The target is a cyclin-like domain-containing protein from Bilateria.

Target sequence: MEKKKPKLSWPCWYYDKADLKKTPSLADGVPAETEARYRREGPRFIFDMGTRLGLHHDTIATAIVFFHRFYMFHSFKLFPRHITATCCLFLAGKVEETPKKCKDLIKVARG

Starting nanobody, numbered sequentially along the chain: DVQLQASGGGSVQAGGSLRLSCVASQNLLDLFIMGWYRQVPGSQRERVALIYDDMSFYAGSVEGRFTISRDNAKNSIYLQMNNLKPEDSAVYYCRASLLGRYWGQGTQVTVSS

Here is the predicted structure of the unmutated complex.
């Protein structure tokens, strides 16, 4: 039985535990414990901000996927987690056709 | 595919309590935004509660009376519904969203005055 299912394992979600040991953040000297914390905090920020903005459940979920994928290719040291999270929500809104103005997203992220 | 099985509906008098359960077929509940929705005939489904990690969100009409919770070991979420009112009568659906949109079968909740 395959452990991977296509609907749950599309490219940005295929990463396993071994991939998390070879991230750009680790290469930049971010401690593993710090990266794990950031990977938990980002999605929580996205959920909180997305619900405050009244965004669709699906838009929030897509933004969380974008956040995880981004940090498989980029370092938390170079890209602050809250700014990336806000951008992920904006991009998810364009994809799910529930757009919000950048000003509105920045205002919620600061509050 | 994630399959969701909702249960725990039934009939209760106003002021009573019910606990809904939703069991997922996949051990990935901590990765999903999970939630409960409800629908009365002739209306669109409305969001009742969402949960992600240890965070939750509630519709204003149920806040303080309903509690959503998650048990990752049992691949389940729950909705504890206290102080039920006739306007809470509906078919309740659980939902999961991450890479797709997954609905469970509905479970009927009927609150009599």
């Amino acid at each position: 039985m395959e452990k991977k299912k296509p609907k749950l394992s599309w490219p940005c979600w295929y990463y396993d535990k071994a991939d998390l040991k070879k991230t750009p953040s680790l290469a930049d000297g971010v401690p593993a414990e710090t990266e794990a914390r950031y990977r938990r905090e980002g999605p929580r920020f996205i959920f909180d901000m997305g619900t405050r903005l009244g965004l669709h459940h699906d838009t929030i979920a897509t933004a969380i996927v974008f956040f995880h994928r981004f940090y498989m290719f980029h370092s938390f040291k170079l890209f602050p987690r809250h700014i990336t999270a806000t951008c992920c929500l904006f991009l998810a809104g364009k994809v799910e056709e529930t757009p919000k103005k950048c000003k509105d997203l920045i205002k919620v992220a600061r509050g | 595919d994630v399959q969701l099985q909702a249960s725990g509906g039934g009939s209760v008098q106003a002021g009573g309590s019910l606990r809904l359960s939703c069991v997922a077929s996949q051990n990935l509940l901590d990765l999903f935004i999970m939630g409960w929705y409800r629908q009365v005939p002739g209306s669109q489904r409305e969001r009742v509660a969402l949960i992600y990690d240890d965070m939750s969100f509630y519709a204003g009409s149920v806040e303080g009376r309903f509690t959503i919770s998650r048990d990752n070991a049992k691949n389940s979420i729950y909705l504890q519904m206290n102080n039920l009112k006739p306007e809470d009568s509906a078919v309740y659906y659980c939902r999961a969203s991450l890479l797709g949109r997954y609905w469970g079968q509905g479970t009927q909740v009927t609150v009599s005055s």

All structures and effects on binding here are computed predictions, not measurements.

## Candidate 1

With Arg95Thr/Tyr102Trp, both in CDR3, the predicted effect is negative. In the parent, Arg95 lies against target His57 and forms a salt bridge with target Asp58, while Tyr102 has no consistent contact. The candidate cannot be placed reliably. Losing the charge pair is the likelier cause, though the edits are not separated.

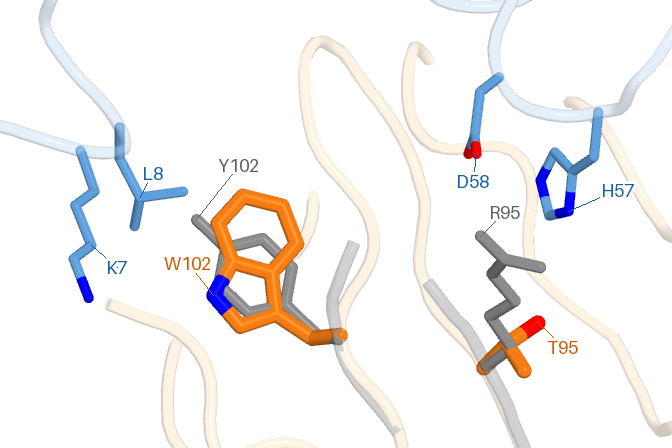
Arg95Thr/Tyr102Trp overlaid on the parent's pose near target His57 and Asp58, with old side chains gray, new ones orange and target residues blue. Only one of the repeated predictions is pictured each time, with dashes for its possible hydrogen bonds; the discussion ignores those that don't recur across predictions.

## Candidate 2

Phe32Asn/Leu99Val has a negative predicted effect, and the binding mode becomes uncertain. Phe32 in CDR1 makes no regular contact, whereas Leu99 in CDR3 rests on target Trp13 and Val65. Valine may be too short for that hydrophobic patch, or Phe32 may support its own loop.

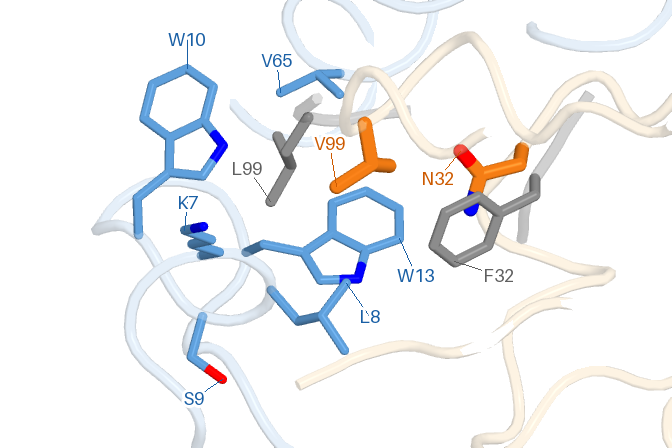
Phe32Asn/Leu99Val on the parent's pose, with target Trp10, Trp13 and Val65.

## Candidate 3

For Ser97Arg alone, the predicted effect is negative. The parent's small CDR3 serine sits against target His57 and hydrogen-bonds to target Asp58. Arginine might seem a natural partner for that aspartate, but no dependable complex emerges. The binder's Arg95 and Arg101 already pair with it, probably leaving little room for another long cation.

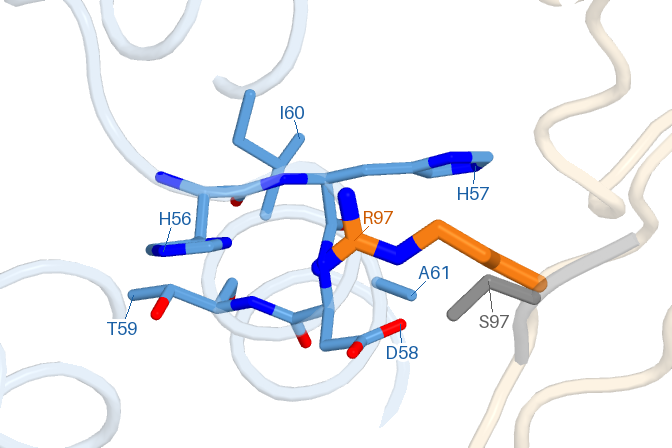
Ser97Arg on the parent's pose, beside target His57, Asp58 and Ala61.

## Candidate 4

The CDR2 edits Asp53Glu/Ser56Thr/Phe57Ser give a positive predicted effect, making this the new parent. Glu53 keeps the salt bridge to target Arg44 with a longer arm, and Thr56, like the serine, only grazes target Phe47. Ser57 retains the phenylalanine's contact with target Thr51 and also meets Phe47, while the binder's Leu99 slips off target Val65. An aromatic ring is evidently dispensable at binder position 57, but no single edit can be credited.

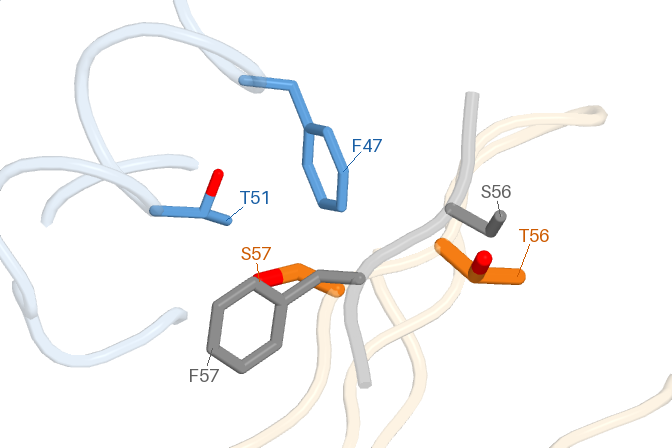
Ser56Thr and Phe57Ser with target Phe47 and Thr51.

## Candidate 5

Leu50Ile/Leu99Gln is predicted to be about neutral, so the parent stays. Ile50 in CDR2 covers target Phe47 and His57 as leucine does. The pose shifts, and Gln99 lies against target Val65, where the parent's leucine touches target Trp10. In this pairing at least, position 99 accepts a polar side chain of similar length.

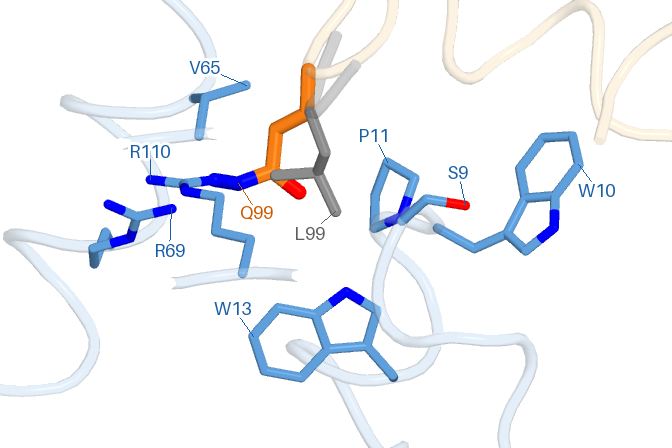
Leu99Gln among target Trp10, Trp13 and Val65.

## Candidate 6

For Asp30Pro/Ile33Val in CDR1, the predicted effect is positive, and both edits carry forward. Position 30 stays off the target before and after. Val33 gives up isoleucine's contact with target Ile60, keeps target Phe47, His57 and Ala61, and makes a backbone hydrogen bond to His57 that was also present in the starting design. The smaller side chain may let the backbone settle closer, or proline may stiffen the loop.

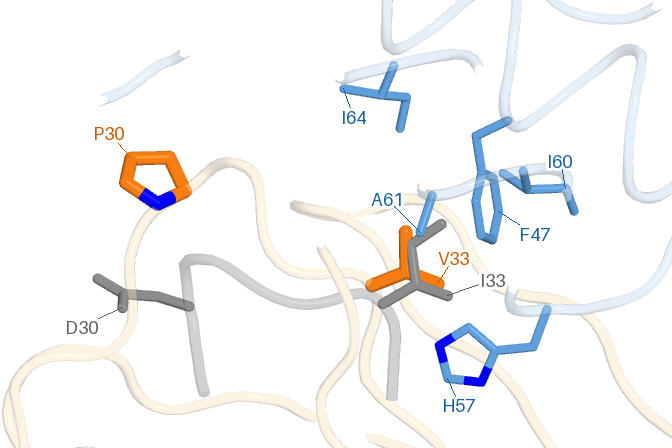
Asp30Pro/Ile33Val with target Phe47, His57, Ile60 and Ala61.

## Candidate 7

Arg95Tyr/Leu98Arg comes out negative in the prediction. Tyr95 hydrogen-bonds to target His57 and Asp58 but cannot form arginine's salt bridge. Arg98 keeps leucine's contacts with target Trp13 and Val65 and adds target Pro11, while Leu99 gains target Thr62. Meanwhile the binder's Val33 loses target Phe47 and His57, including the backbone hydrogen bond. The new CDR3 contacts seem a poor trade for these central ones.

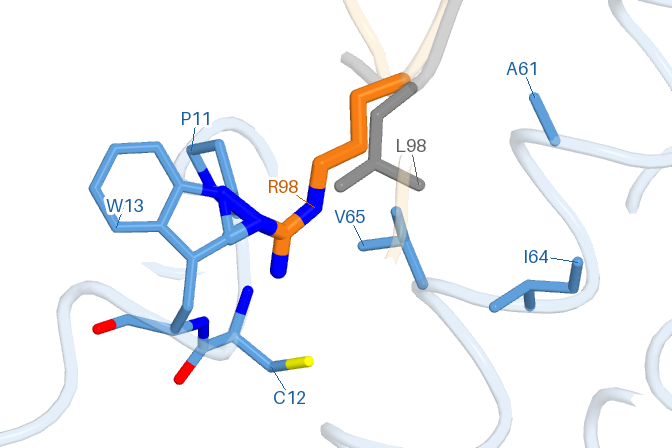
Leu98Arg beside target Pro11, Trp13 and Val65.

## Candidate 8

Gly35Tyr/Ser57Ile/Leu99Ser produces a strongly negative predicted effect, with no trustworthy placement. In the parent, Gly35 in CDR1 just brushes target His57, Ser57 meets target Thr51, and Leu99 touches target Val65. Tyrosine could crowd the histidine, and serine offers Val65 little hydrophobic surface, but the individual costs are unknown.

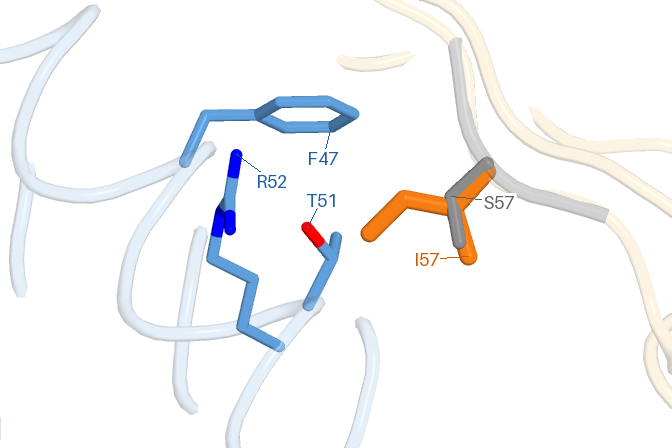
Ser57Ile on the parent's pose, near target Phe47, Thr51 and Arg52.

## Candidate 9

The predicted effect of Leu31Asp/Met55Gly/Arg101Lys is also strongly negative, and the pose is unresolved. The parent's Leu31 in CDR1 leans on target Trp13, and Met55 in CDR2 spans target Arg44, Phe47 and Asp48. Arg101 in CDR3 forms salt bridges with target Asp58 and Glu96 and hydrogen-bonds to target Thr62. Aspartate and glycine remove nonpolar surface, while lysine keeps the charge but lacks the broad guanidinium group that can serve several partners at once.

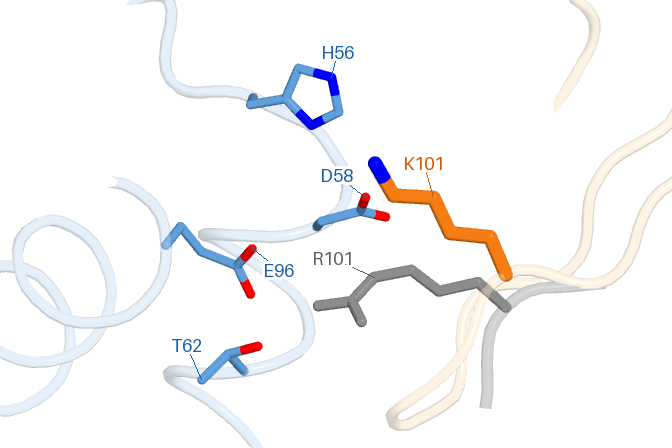
Arg101Lys on the parent's pose, with target Asp58, Thr62 and Glu96.

## Candidate 10

Met55Glu/Thr56Tyr/Ser97Gly carries a large negative predicted effect, leaving the complex poorly defined. Glu55 could in principle pair with target Arg44, but methionine's site also borders target Phe47 and Asp48, which would disfavor an acid. Tyr56 adds bulk where threonine skims Phe47, and Gly97 removes the hydroxyl that bonds to target Asp58. Any of these could contribute.

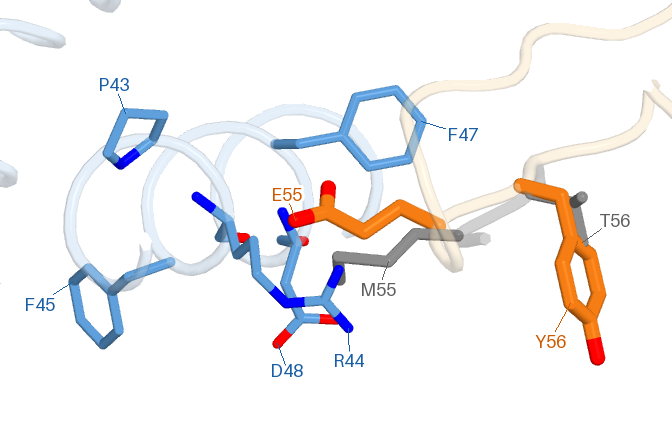
Met55Glu/Thr56Tyr on the parent's pose, near target Arg44, Phe47 and Asp48.

## Candidate 11

With Leu50Ile/Ser97Lys/Leu99Thr, the prediction is strongly negative. Ile50 preserves the contacts with target Phe47 and His57. Lys97 lies along target Asp58 and Ala61, without serine's hydrogen bond or its His57 contact, and Thr99 leaves target Val65 to graze target Cys12. Elsewhere, the binder's Val33, Leu98 and Arg101 lose packing against target Phe47, Val65 and Asp58, respectively. As in candidate 3, a long cation at position 97 appears to fit badly, although here it is not isolated.

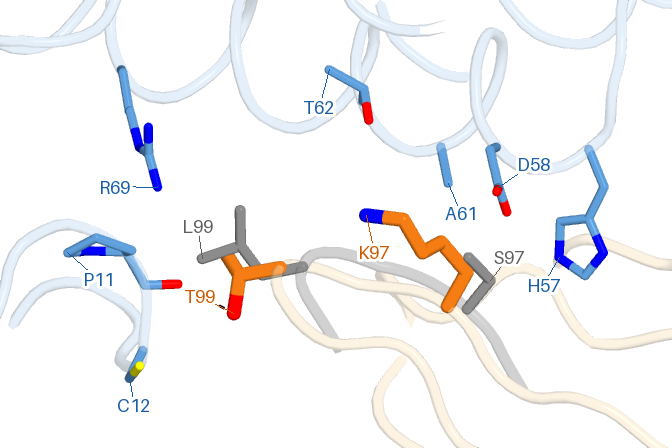
Ser97Lys/Leu99Thr with target Cys12, His57, Asp58 and Ala61.

## Candidate 12

Asp54Met/Ser57Asp is strongly negative in its predicted effect, and no convincing pose remains. Methionine cannot replace the salt bridge from Asp54 in CDR2 to target Arg44. Aspartate at position 57 brings a charge to where serine meets the neutral target Thr51. Either could be costly.

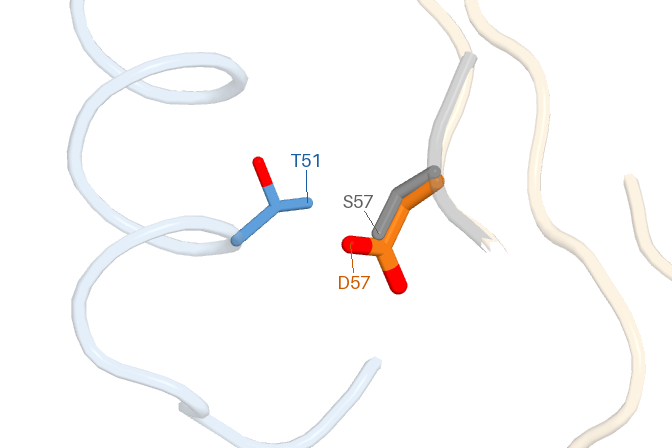
Ser57Asp on the parent's pose, next to target Thr51.

## Candidate 13

For Gly35Leu/Leu50Met/Leu99Pro, the predicted effect is negative. Leu35, like glycine, has only marginal contact with target His57, and Met50 keeps leucine's hold on target Phe47 and His57. Pro99 exchanges target Val65 for glancing contacts with target Trp13 and Arg69.

The pose shifts, and the binder's Tyr37, Arg47 and Ser57 gain contacts with target Asp58, His57 and Phe47, respectively. However, Val33 loses its packing and backbone hydrogen bond to target His57, and framework Arg47 loses its bond to the backbone of target Leu55. Those losses plausibly outweigh the gains.

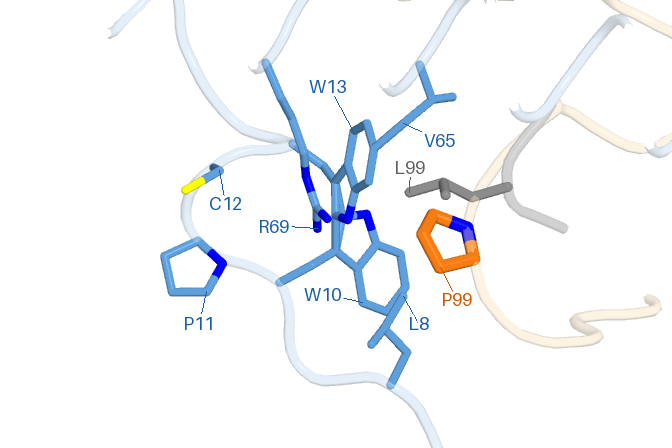
Leu99Pro near target Trp13, Val65 and Arg69.

## Candidate 14

A large negative predicted effect follows Gly35Ala/Leu50Arg, and the placement is unreliable. The parent's Gly35 lies at the edge of target His57, and Leu50 covers both that ring and target Phe47. Leucine, isoleucine and methionine all make these contacts, so a charge at this aromatic surface is the main suspect, though alanine may contribute.

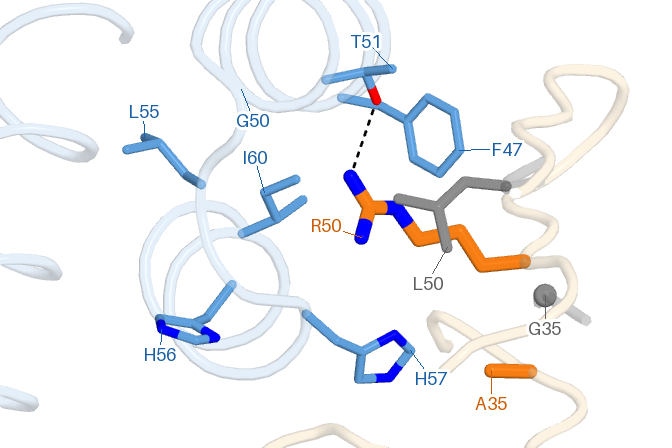
Gly35Ala/Leu50Arg with target Phe47, Thr51 and His57.

## Candidate 15

Leu31Glu/Tyr52His/Ser97Ala gives a strongly negative prediction, again without a credible pose. The parent's Tyr52 in CDR2 nestles against target Pro43, Phe47 and Ile64, a nonpolar surface that the smaller, more polar histidine would probably cover less well. Glu31 puts a charge where leucine meets target Trp13, and Ala97 cannot hydrogen-bond to target Asp58. The damage cannot be apportioned.

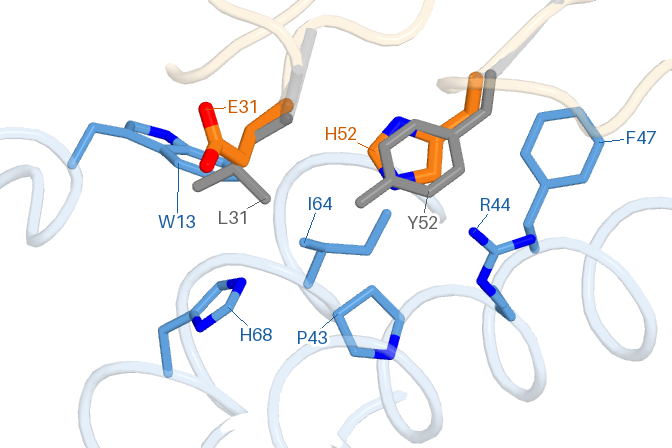
Leu31Glu/Tyr52His with target Trp13, Pro43, Phe47 and Ile64.

## Candidate 16

On its own, Thr56Ile has a negative predicted effect. Both side chains only skim target Phe47, and the binder's neighboring Ser57 actually gains contact with that ring. The contacts do not explain the decline.

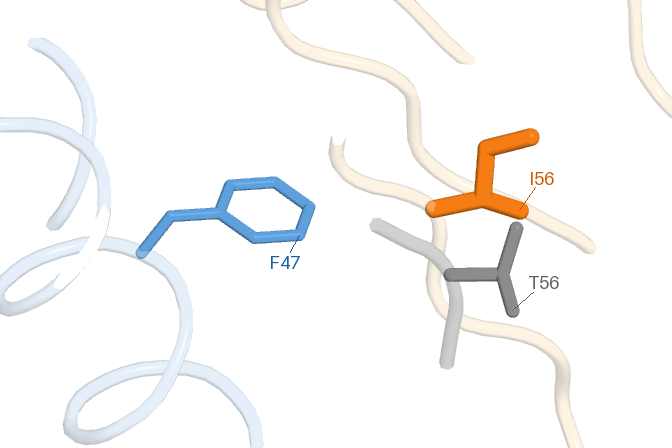
Thr56Ile beside target Phe47.

## Candidate 17

Leu29Ser in CDR1 has a positive predicted effect and is kept. Neither leucine nor serine touches the target consistently, so the contacts offer no direct explanation. A change in the loop's preferred shape is one possibility.

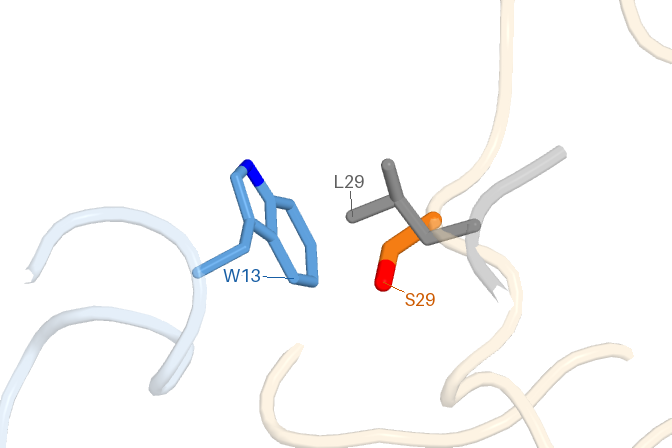
Leu29Ser with target Trp13.

## What the target wants

Candidate 17 is the best design overall, with a confidently modelled interface and a large predicted improvement over the start. It carries Leu29Ser/Asp30Pro/Ile33Val/Asp53Glu/Ser56Thr/Phe57Ser.

Final sequence: DVQLQASGGGSVQAGGSLRLSCVASQNLSPLFVMGWYRQVPGSQRERVALIYEDMTSYAGSVEGRFTISRDNAKNSIYLQMNNLKPEDSAVYYCRASLLGRYWGQGTQVTVSS

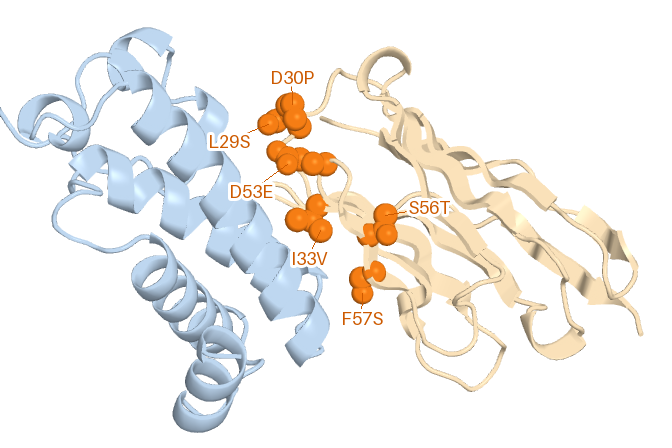
The final complex, with the target pale blue, the binder pale orange and side chains that differ from the start as orange spheres.

The predictions favor a binder that covers target Phe47 and His57 with uncharged side chains. Val33 and Leu50 touch both, while Tyr52 and Met55 extend the packing along the helix bearing Phe47. Hydrogen bonds secure this center, from the Val33 backbone and framework Tyr37 to target His57, and from framework Arg47 to the backbone of target Leu55.

On either side, they favor complementary charges: acidic Glu53 and Asp54 for target Arg44, and Arg95 and Arg101 for target Asp58, with Arg101 also reaching target Glu96. Position 97 does best as a small serine that hydrogen-bonds to target Asp58. At the rim, the binder's Leu98 and Leu99 cover the patch formed by target Trp10, Trp13 and Val65, and its Leu31 ends up against target His68.

The clearest edits to avoid are arginine at binder position 97 and isoleucine at 56, each unfavorable alone. Combined edits also argue, less directly, against removing salt bridges, enlarging Gly35, or putting charges at the hydrophobic positions 31, 50, 55 and 98. The predicted gains come from keeping the core chemistry while adjusting CDR1 and CDR2, including at positions that make no direct contact.